A methionine on one helix of the DNA/RNA-binding protein Alba, from the TACK group of archaea, lies among the nonpolar side chains of the site studied here. The binder is a 90-residue miniprotein. All structures are computed, and every binding outcome is derived from them, not measured.

Target: MTEEKQEKEAAPKEEEKPQPKTPSPSENIVLIGKKPVMNYVVACLTFFNSGAKKVIVKARGRAISRAVDTVELLRRAFVKDVQLQNITIGTEEVTRAEGQKANVSSIEIALVKP

Starting binder: DPLAYFLQDGGESLFDPSQFKVISGIMSKTQKLNFLNVLIEQYENTILEAKFFKRRTKSKKDLKEIKDIEKRAKKYKKKAKKLKKKVEAQ

Structure prediction before any mutation:
Amino acid sequence: MTEEKQEKEAAPKEEEKPQPKTPSPSENIVLIGKKPVMNYVVACLTFFNSGAKKVIVKARGRAISRAVDTVELLRRAFVKDVQLQNITIGTEEVTRAEGQKANVSSIEIALVKP
Amino acid sequence: DPLAYFLQDGGESLFDPSQFKVISGIMSKTQKLNFLNVLIEQYENTILEAKFFKRRTKSKKDLKEIKDIEKRAKKYKKKAKKLKKKVEAQ
């Protein structure tokens, strides 16, 4: 038996299209999952258009490249004055189906408007 | 494996432009045009990659997937261009 259990993809994503419904009121966090990059760009834009000064983009495993793509598209095409305050990489333990645990790479990108 | 990566992204990373009307409600006209331009660029890149892999792939199963992705990208590009013209006319 091989230990080729795949890591679970990034944390659960929004199930609906980005829209102004009940975003997390205590945190401006966009969790990158399997949806198209442009969905996450809209999520970030929604936070900034609502007056947020800081948005945190988080991703794990294979979602990390999507997070970078999201941030760069947002900056290039929508919020050109946004700044990268901080980029943190790390390792997170995730629980897979059936309770199995695995370590996955993670990234957190803090975006601020001046 | 570049082909495996392409097959995975082509299925999951292609934005369906039918969603544009709903999600663009918060956007200015300029932001709508930028969004649609980025989409068109993404579809064009997918079409080019699909043509590249079609020439290098012998598996019938993989060729069918590549062609399906290319067809969807071409359809989405056409829709995005029509949406762009509508936004430009406003």

Each step mutates the reference, the best binder so far, which stays unchanged unless a variant is carried forward.

## Step 1: F35I/V38F

In the binder's third helix, Phe35 rests against target Met38, Val42 and Phe78, and Val38 against Met38. Should F35I/V38F be made, recognition of the target is predicted to deteriorate sharply. No reliable complex emerges. Moving the ring along the helix may leave a gap at one position and crowd the other.

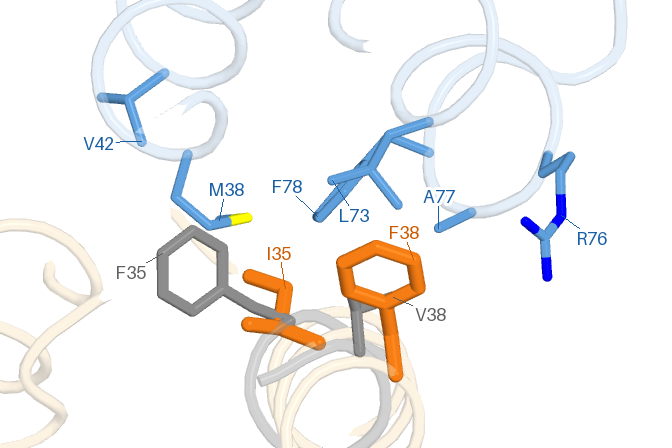
F35I/V38F near target Met38, Val42 and Phe78, with old side chains gray, new ones orange and target residues blue. In every panel, a dashed line is a polar contact in that particular model; some don't hold up in repeat predictions, and the text doesn't count them.

## Step 2: Q31N/F35Y

Q31N/F35Y shortens binder Gln31, which touches target Leu45, and adds a hydroxyl to the Phe35 ring. Judged against the reference, the variant's modelled hold is far looser. Its placement is uncertain. Burying a hydroxyl among nonpolar residues could be costly, though the shorter amide may also contribute.

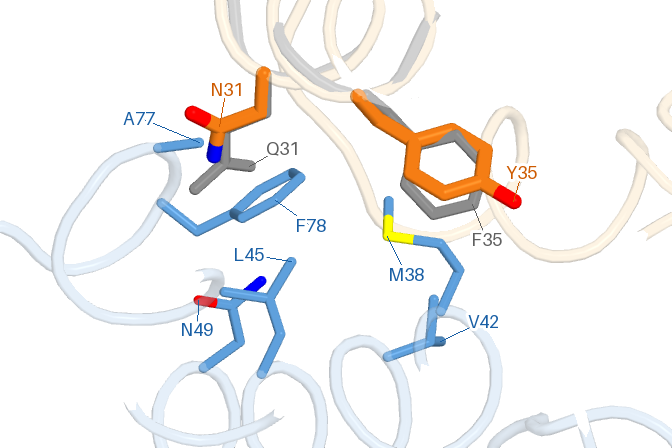
Q31N/F35Y laid onto the earlier pose, near target Met38, Val42, Leu45 and Phe78.

## Step 3: Q19H/N34Q

Binder Gln19, in the second helix, grazes target Asn39, while binder Asn34 hydrogen-bonds to the backbone of target Ala77. Following Q19H/N34Q, the complex is predicted to be much less stable. No dependable pose is found. A longer amide may overshoot Ala77, but the histidine's effect cannot be separated.

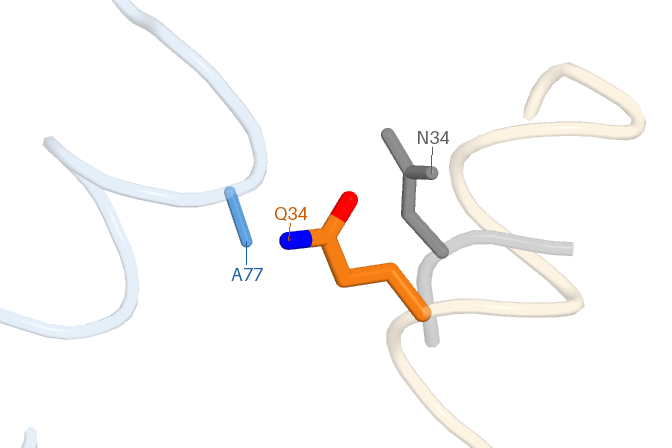
N34Q beside target Ala77.

## Step 4: F15I

Binder Phe15, in a loop, covers target Pro36, Met38 and Asn39. F15I is expected to lower affinity greatly. The binder no longer docks convincingly, suggesting that a branched aliphatic group cannot replace a flat ring on this patch.

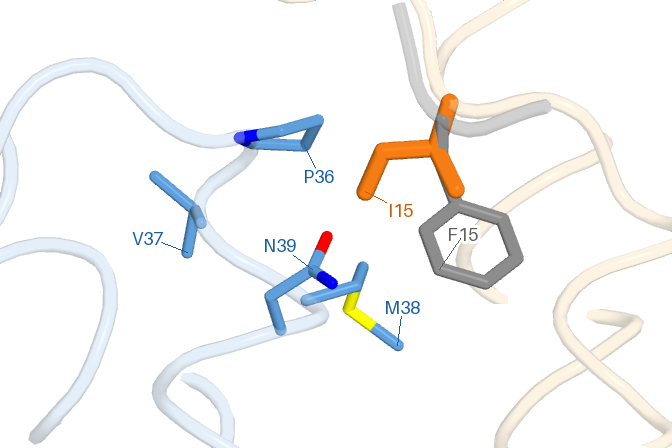
F15I laid onto the earlier pose, near target Pro36, Met38 and Asn39.

## Step 5: F15L/N34I

F15L/N34I replaces the binder's ring over target Pro36 and the amide bonded to target Ala77. In the model, the pair appears to compromise binding severely. The pose is unresolved. Leucine lacks an aromatic face and isoleucine's side chain cannot hydrogen-bond, so either could be responsible.

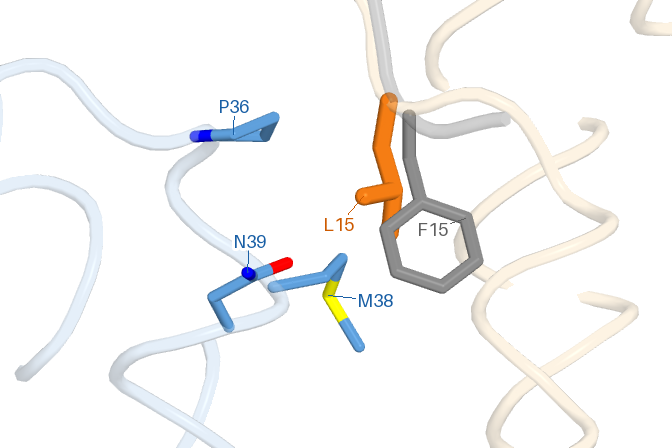
F15L near target Pro36, Met38 and Asn39.

## Step 6: V38L

Binder Val38 contacts only target Met38. Should V38L be made, predicted recognition continues essentially unaltered. Leucine also reaches target Leu73 and Phe78, so there seems to be room for a larger side chain, but the added contacts bring no clear benefit. Valine stays.

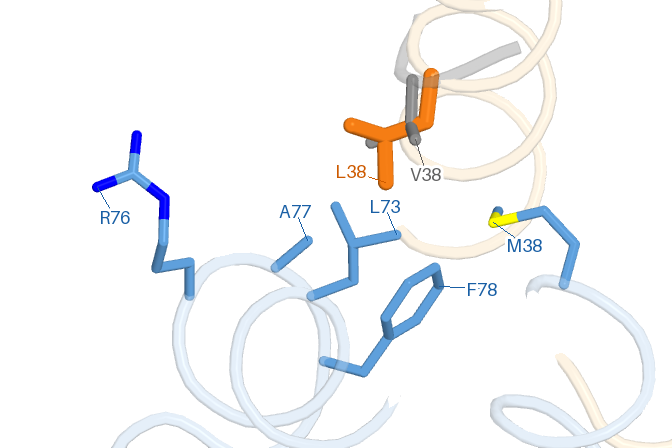
V38L near target Met38, Leu73 and Phe78.

## Step 7: F15R/I23H

F15R/I23H alters the binder's loop ring over target Pro36 and its second-helix Ile23, which meets target Val42. Against the reference, the variant's computed hold is looser. No trustworthy arrangement results. Both mutations put polar groups against largely nonpolar surface, a plausible cause.

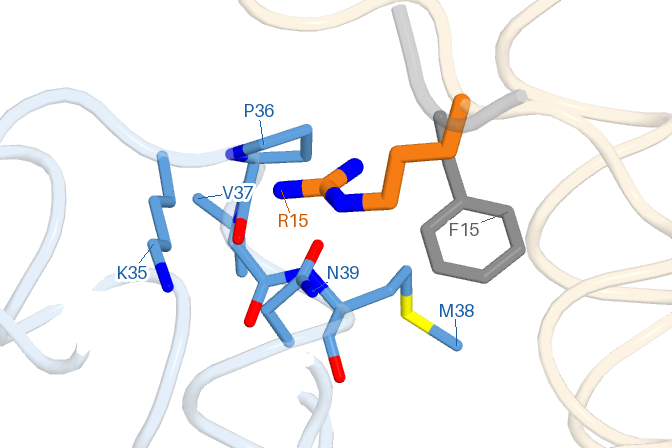
F15R laid onto the earlier pose, near target Pro36, Met38 and Asn39.

## Step 8: D9H/F15N

Binder Asp9, in the first helix, forms a salt bridge with target Arg66, and Phe15 still covers target Pro36. Following D9H/F15N, the modelled complex is less stable. Its geometry is uncertain. Losing the negative charge, the ring or both could account for this.

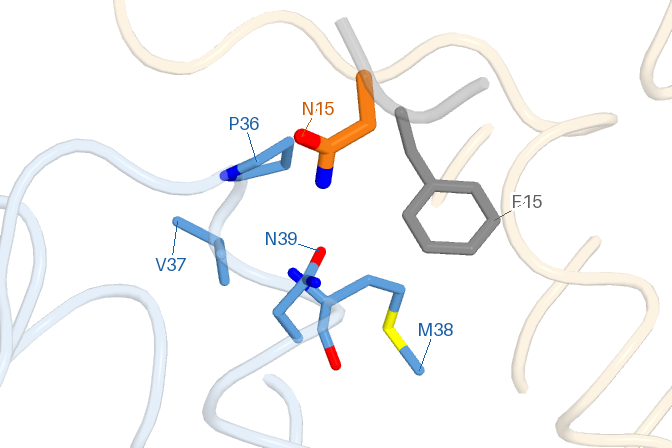
F15N near target Pro36, Met38 and Asn39.

## Step 9: K32R

Binder Lys32, in the third helix, has no persistent contact with the target. K32R is expected to raise affinity. Arginine makes no lasting contact either, but neighbouring Gln31 gains a hydrogen bond to the backbone of target Phe78. The effect may be indirect, and the contacts do not show how it arises. K32R is carried forward.

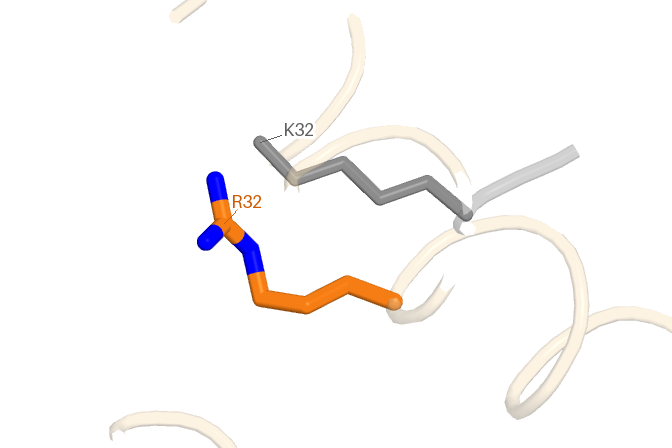
K32R, with no target residue close enough to be drawn.

## Step 10: V38I/S59D

In the new reference, binder Val38 touches target Met38 and Leu73, while Ser59 sits in a loop without stable target contact. V38I/S59D appears to boost predicted binding substantially. Ile38 additionally reaches target Phe78, whereas Asp59 stays off the interface. Isoleucine may fill this hollow better, although leucine reached the same residues without benefit, so shape probably matters. This step cannot apportion the gain, and both mutations are kept.

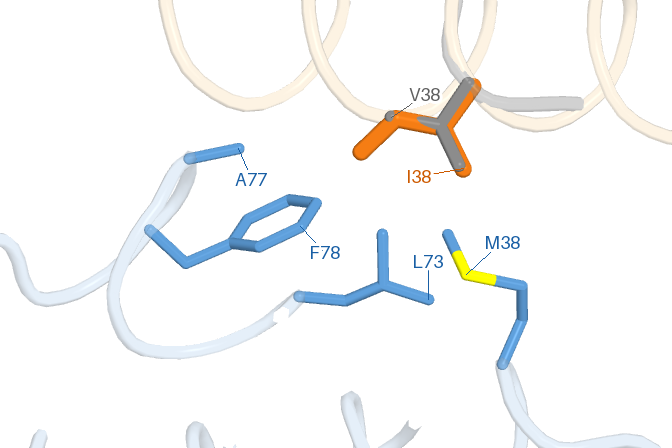
V38I near target Met38, Leu73 and Phe78, with the old binder laid onto the new pose.

## Step 11: F15W/I23V

Binder Phe15 lies over target Pro36, Met38 and Asn39, and Ile23 against target Val42. Should F15W/I23V be made, recognition is predicted to improve. Trp15 retains the ring's contacts and adds a hydrogen bond to target Asn39, while Val23 still meets Val42. An indole offers both a broad face and an NH donor, which may suit this patch, though its contribution is not isolated. Both mutations join the reference.

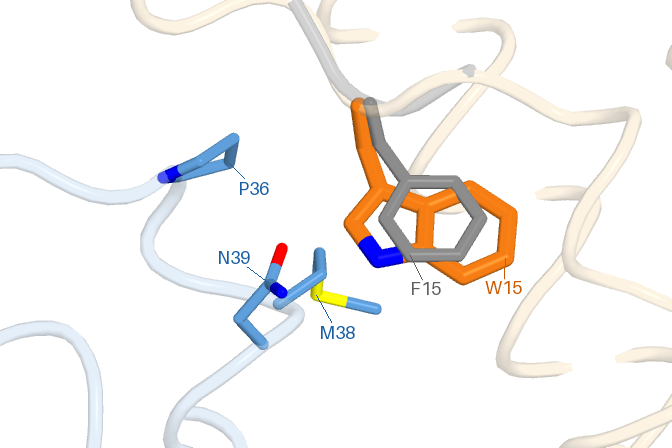
F15W near target Pro36, Met38 and Asn39, with the old binder laid onto the new pose.

## Step 12: Q8N/I26V

Binder Gln8 now only brushes target Arg62. Ile26, in the second helix, lies against target Leu45 and Thr46 and makes a backbone hydrogen bond to target Asn49. With Q8N/I26V, the predicted hold is looser than the reference's. Asn8 has no consistent partner, and Val26 keeps Leu45 and the backbone bond but loses Thr46. Reduced reach at either position may be the cause.

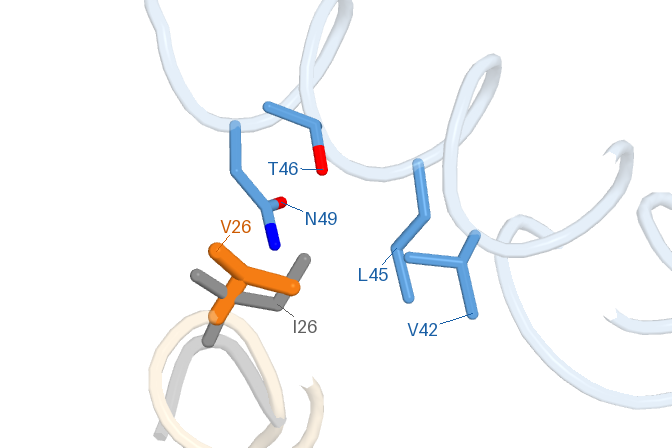
I26V near target Leu45, Thr46 and Asn49.

## Step 13: L39W

Binder Leu39, in the third helix, leans on target Met38. Following L39W, the computed complex is far less stable. No credible pose remains, probably because the indole is too bulky for the space beside the methionine.

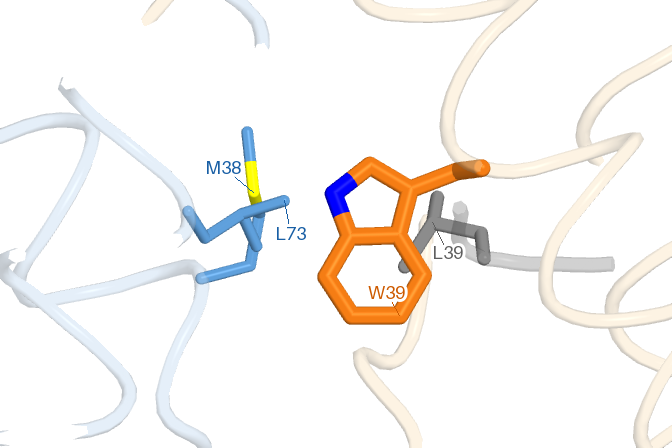
L39W near target Met38 and Leu73.

## Step 14: I26G/Q31E

Binder Ile26 covers target Leu45 and Thr46, while Gln31 now touches target Phe78 and hydrogen-bonds to its backbone. I26G/Q31E is expected to lower affinity steeply. The binder cannot be placed reliably. Glycine removes a side chain and can loosen a helix, while glutamate cannot donate a hydrogen bond to a backbone carbonyl; either may matter.

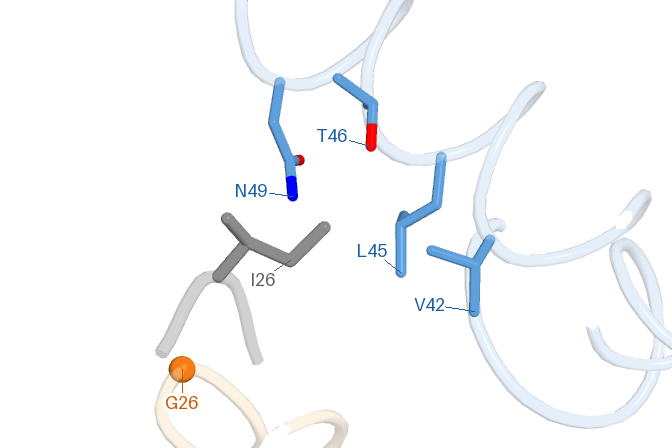
I26G near target Leu45, Thr46 and Asn49.

## Step 15: W15F/I38F

Binder Trp15 spans target Pro36, Met38 and Asn39, and Ile38 meets target Met38, Leu73 and Phe78. In the model, W15F/I38F appears to compromise binding. The pose shifts: Phe15 keeps only Pro36, and Phe38 trades Phe78 for target Val37.

The binder's first helix gains contacts with target Lys34 and Arg66, but binder Ile26, Met27 and Phe35 lose their links to target Asn49, Leu45 and Val42, respectively. The ring at 38 may pry the binder from its seat, though the loss of tryptophan could contribute.

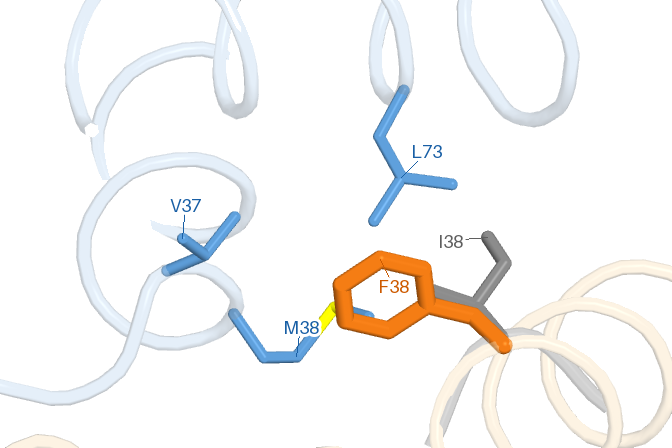
I38F near target Val37, Met38 and Leu73, with the old binder laid onto the new pose.

## Step 16: S13E/Q31Y

Binder Ser13, in the first helix, skims target Lys34, Pro36 and Arg66, and Gln31 engages target Phe78. Should S13E/Q31Y be made, predicted recognition deteriorates. Glu13 forms a salt bridge with Arg66, and Tyr31 keeps the Phe78 contacts while adding target Leu45.

Elsewhere, binder Met27 loses Leu45, Ile26 exchanges its backbone bond to target Asn49 for simple contact, and binder Asn34 rests against Phe78 instead of target Ala77. Tyrosine's bulk may displace its neighbours, outweighing the new contacts, but neither mutation is tested alone.

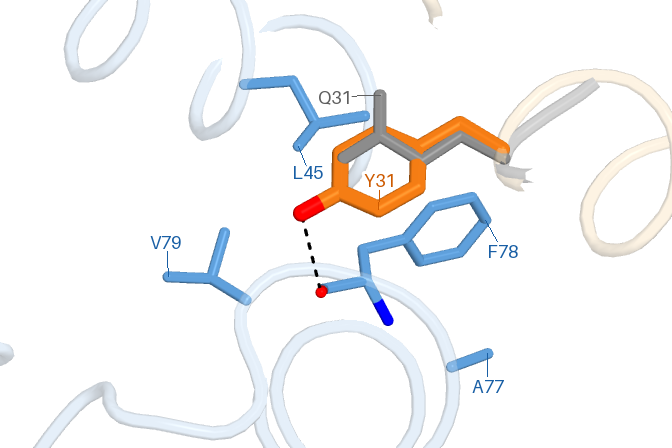
Q31Y near target Leu45, Ala77 and Phe78.

## Step 17: I38V

I38V trims a methyl group from binder Ile38, which touches target Met38, Leu73 and Phe78. Judged against the reference, the modelled hold is looser. Valine keeps Met38 and Leu73 but misses Phe78. This single reversal supports a role for isoleucine in the gain at step 10, without excluding one for Asp59.

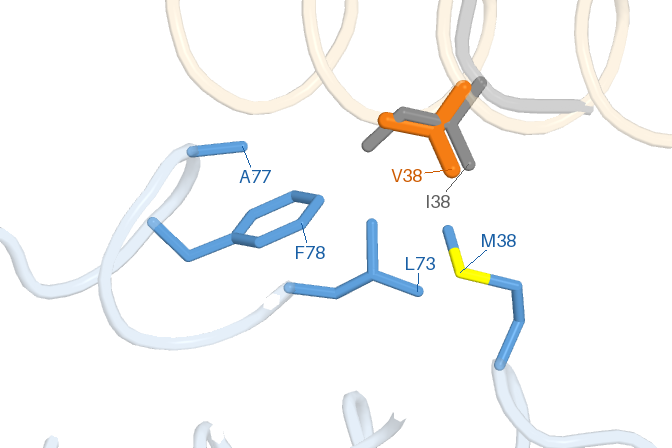
I38V near target Met38, Leu73 and Phe78.

## Step 18: I26K/I38F

Binder Ile26 sits against target Leu45 and Thr46, and Ile38 between target Met38, Leu73 and Phe78. Following I26K/I38F, the complex is predicted to be far less stable. No well-defined pose is obtained. A charge beside Leu45 may be unfavorable, and phenylalanine at 38, never tested alone, again accompanies a loss.

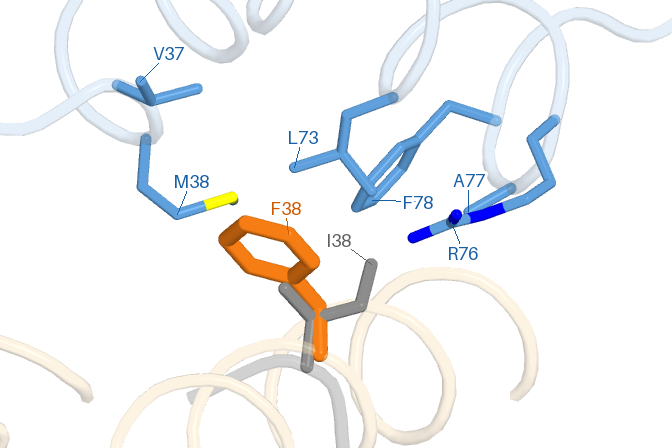
I38F near target Met38, Leu73 and Phe78.

## Step 19: I26Q

Binder Ile26 contacts target Leu45 and Thr46 and bonds through the backbone to target Asn49. I26Q is expected to leave affinity roughly intact. Glutamine preserves these interactions and adds hydrogen bonds to Thr46 and Asn49. These perhaps only repay the cost of withdrawing an amide from water. Isoleucine is retained.

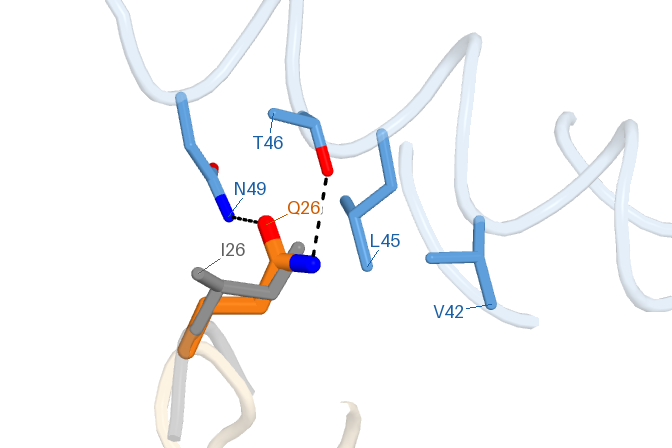
I26Q near target Leu45, Thr46 and Asn49.

## The resulting binder

The best design is the one from step 11, carrying F15W/I23V/K32R/V38I/S59D. Its interface is modelled with confidence, and it is predicted to bind far better than the starting binder.

Final binder: DPLAYFLQDGGESLWDPSQFKVVSGIMSKTQRLNFLNILIEQYENTILEAKFFKRRTKDKKDLKEIKDIEKRAKKYKKKAKKLKKKVEAQ

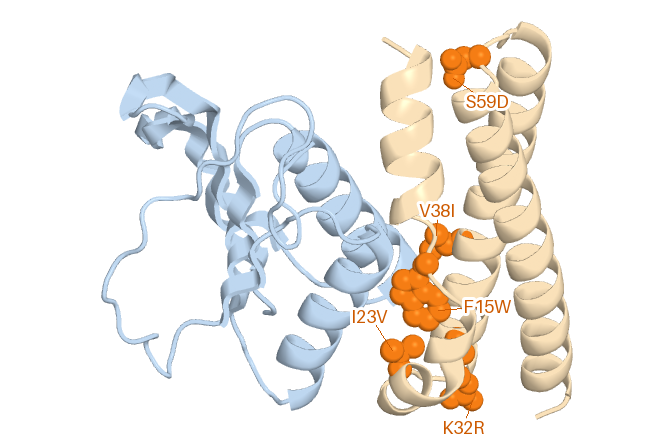
The whole final complex, with the target pale blue, the binder pale orange and side chains that differ from the start as orange spheres.

## What the predictions favor

The predictions favor a closely fitted nonpolar surface around target Met38. Binder position 15 suits an aromatic ring over target Pro36, with tryptophan also bonding to target Asn39. In the third helix, the preferred set is Phe35 against target Val42 and Phe78, Ile38 reaching target Leu73 and Phe78, and Leu39 beside the methionine. Valine or isoleucine at 23 covers Val42. Position 26 accepts isoleucine or glutamine, both uncharged and long enough to reach target Thr46, while binder Met27 covers target Leu45.

At the rim, the favored design keeps binder Gln31 and Asn34 bonded to the target backbone at Phe78 and Ala77, and Asp9 paired with target Arg66, although these were only ever mutated alongside other positions. Arg32 helps without steady contact, and the value of Asp59 is unresolved.

The models disfavor isoleucine at 15, tryptophan at 39 and a return to valine at 38. On weaker evidence from paired mutations, they also argue against other nonaromatic residues at 15, a ring at 38, replacing Phe35, and short or charged residues at 26. Added contacts alone do not ensure better predicted binding, especially when existing ones are displaced.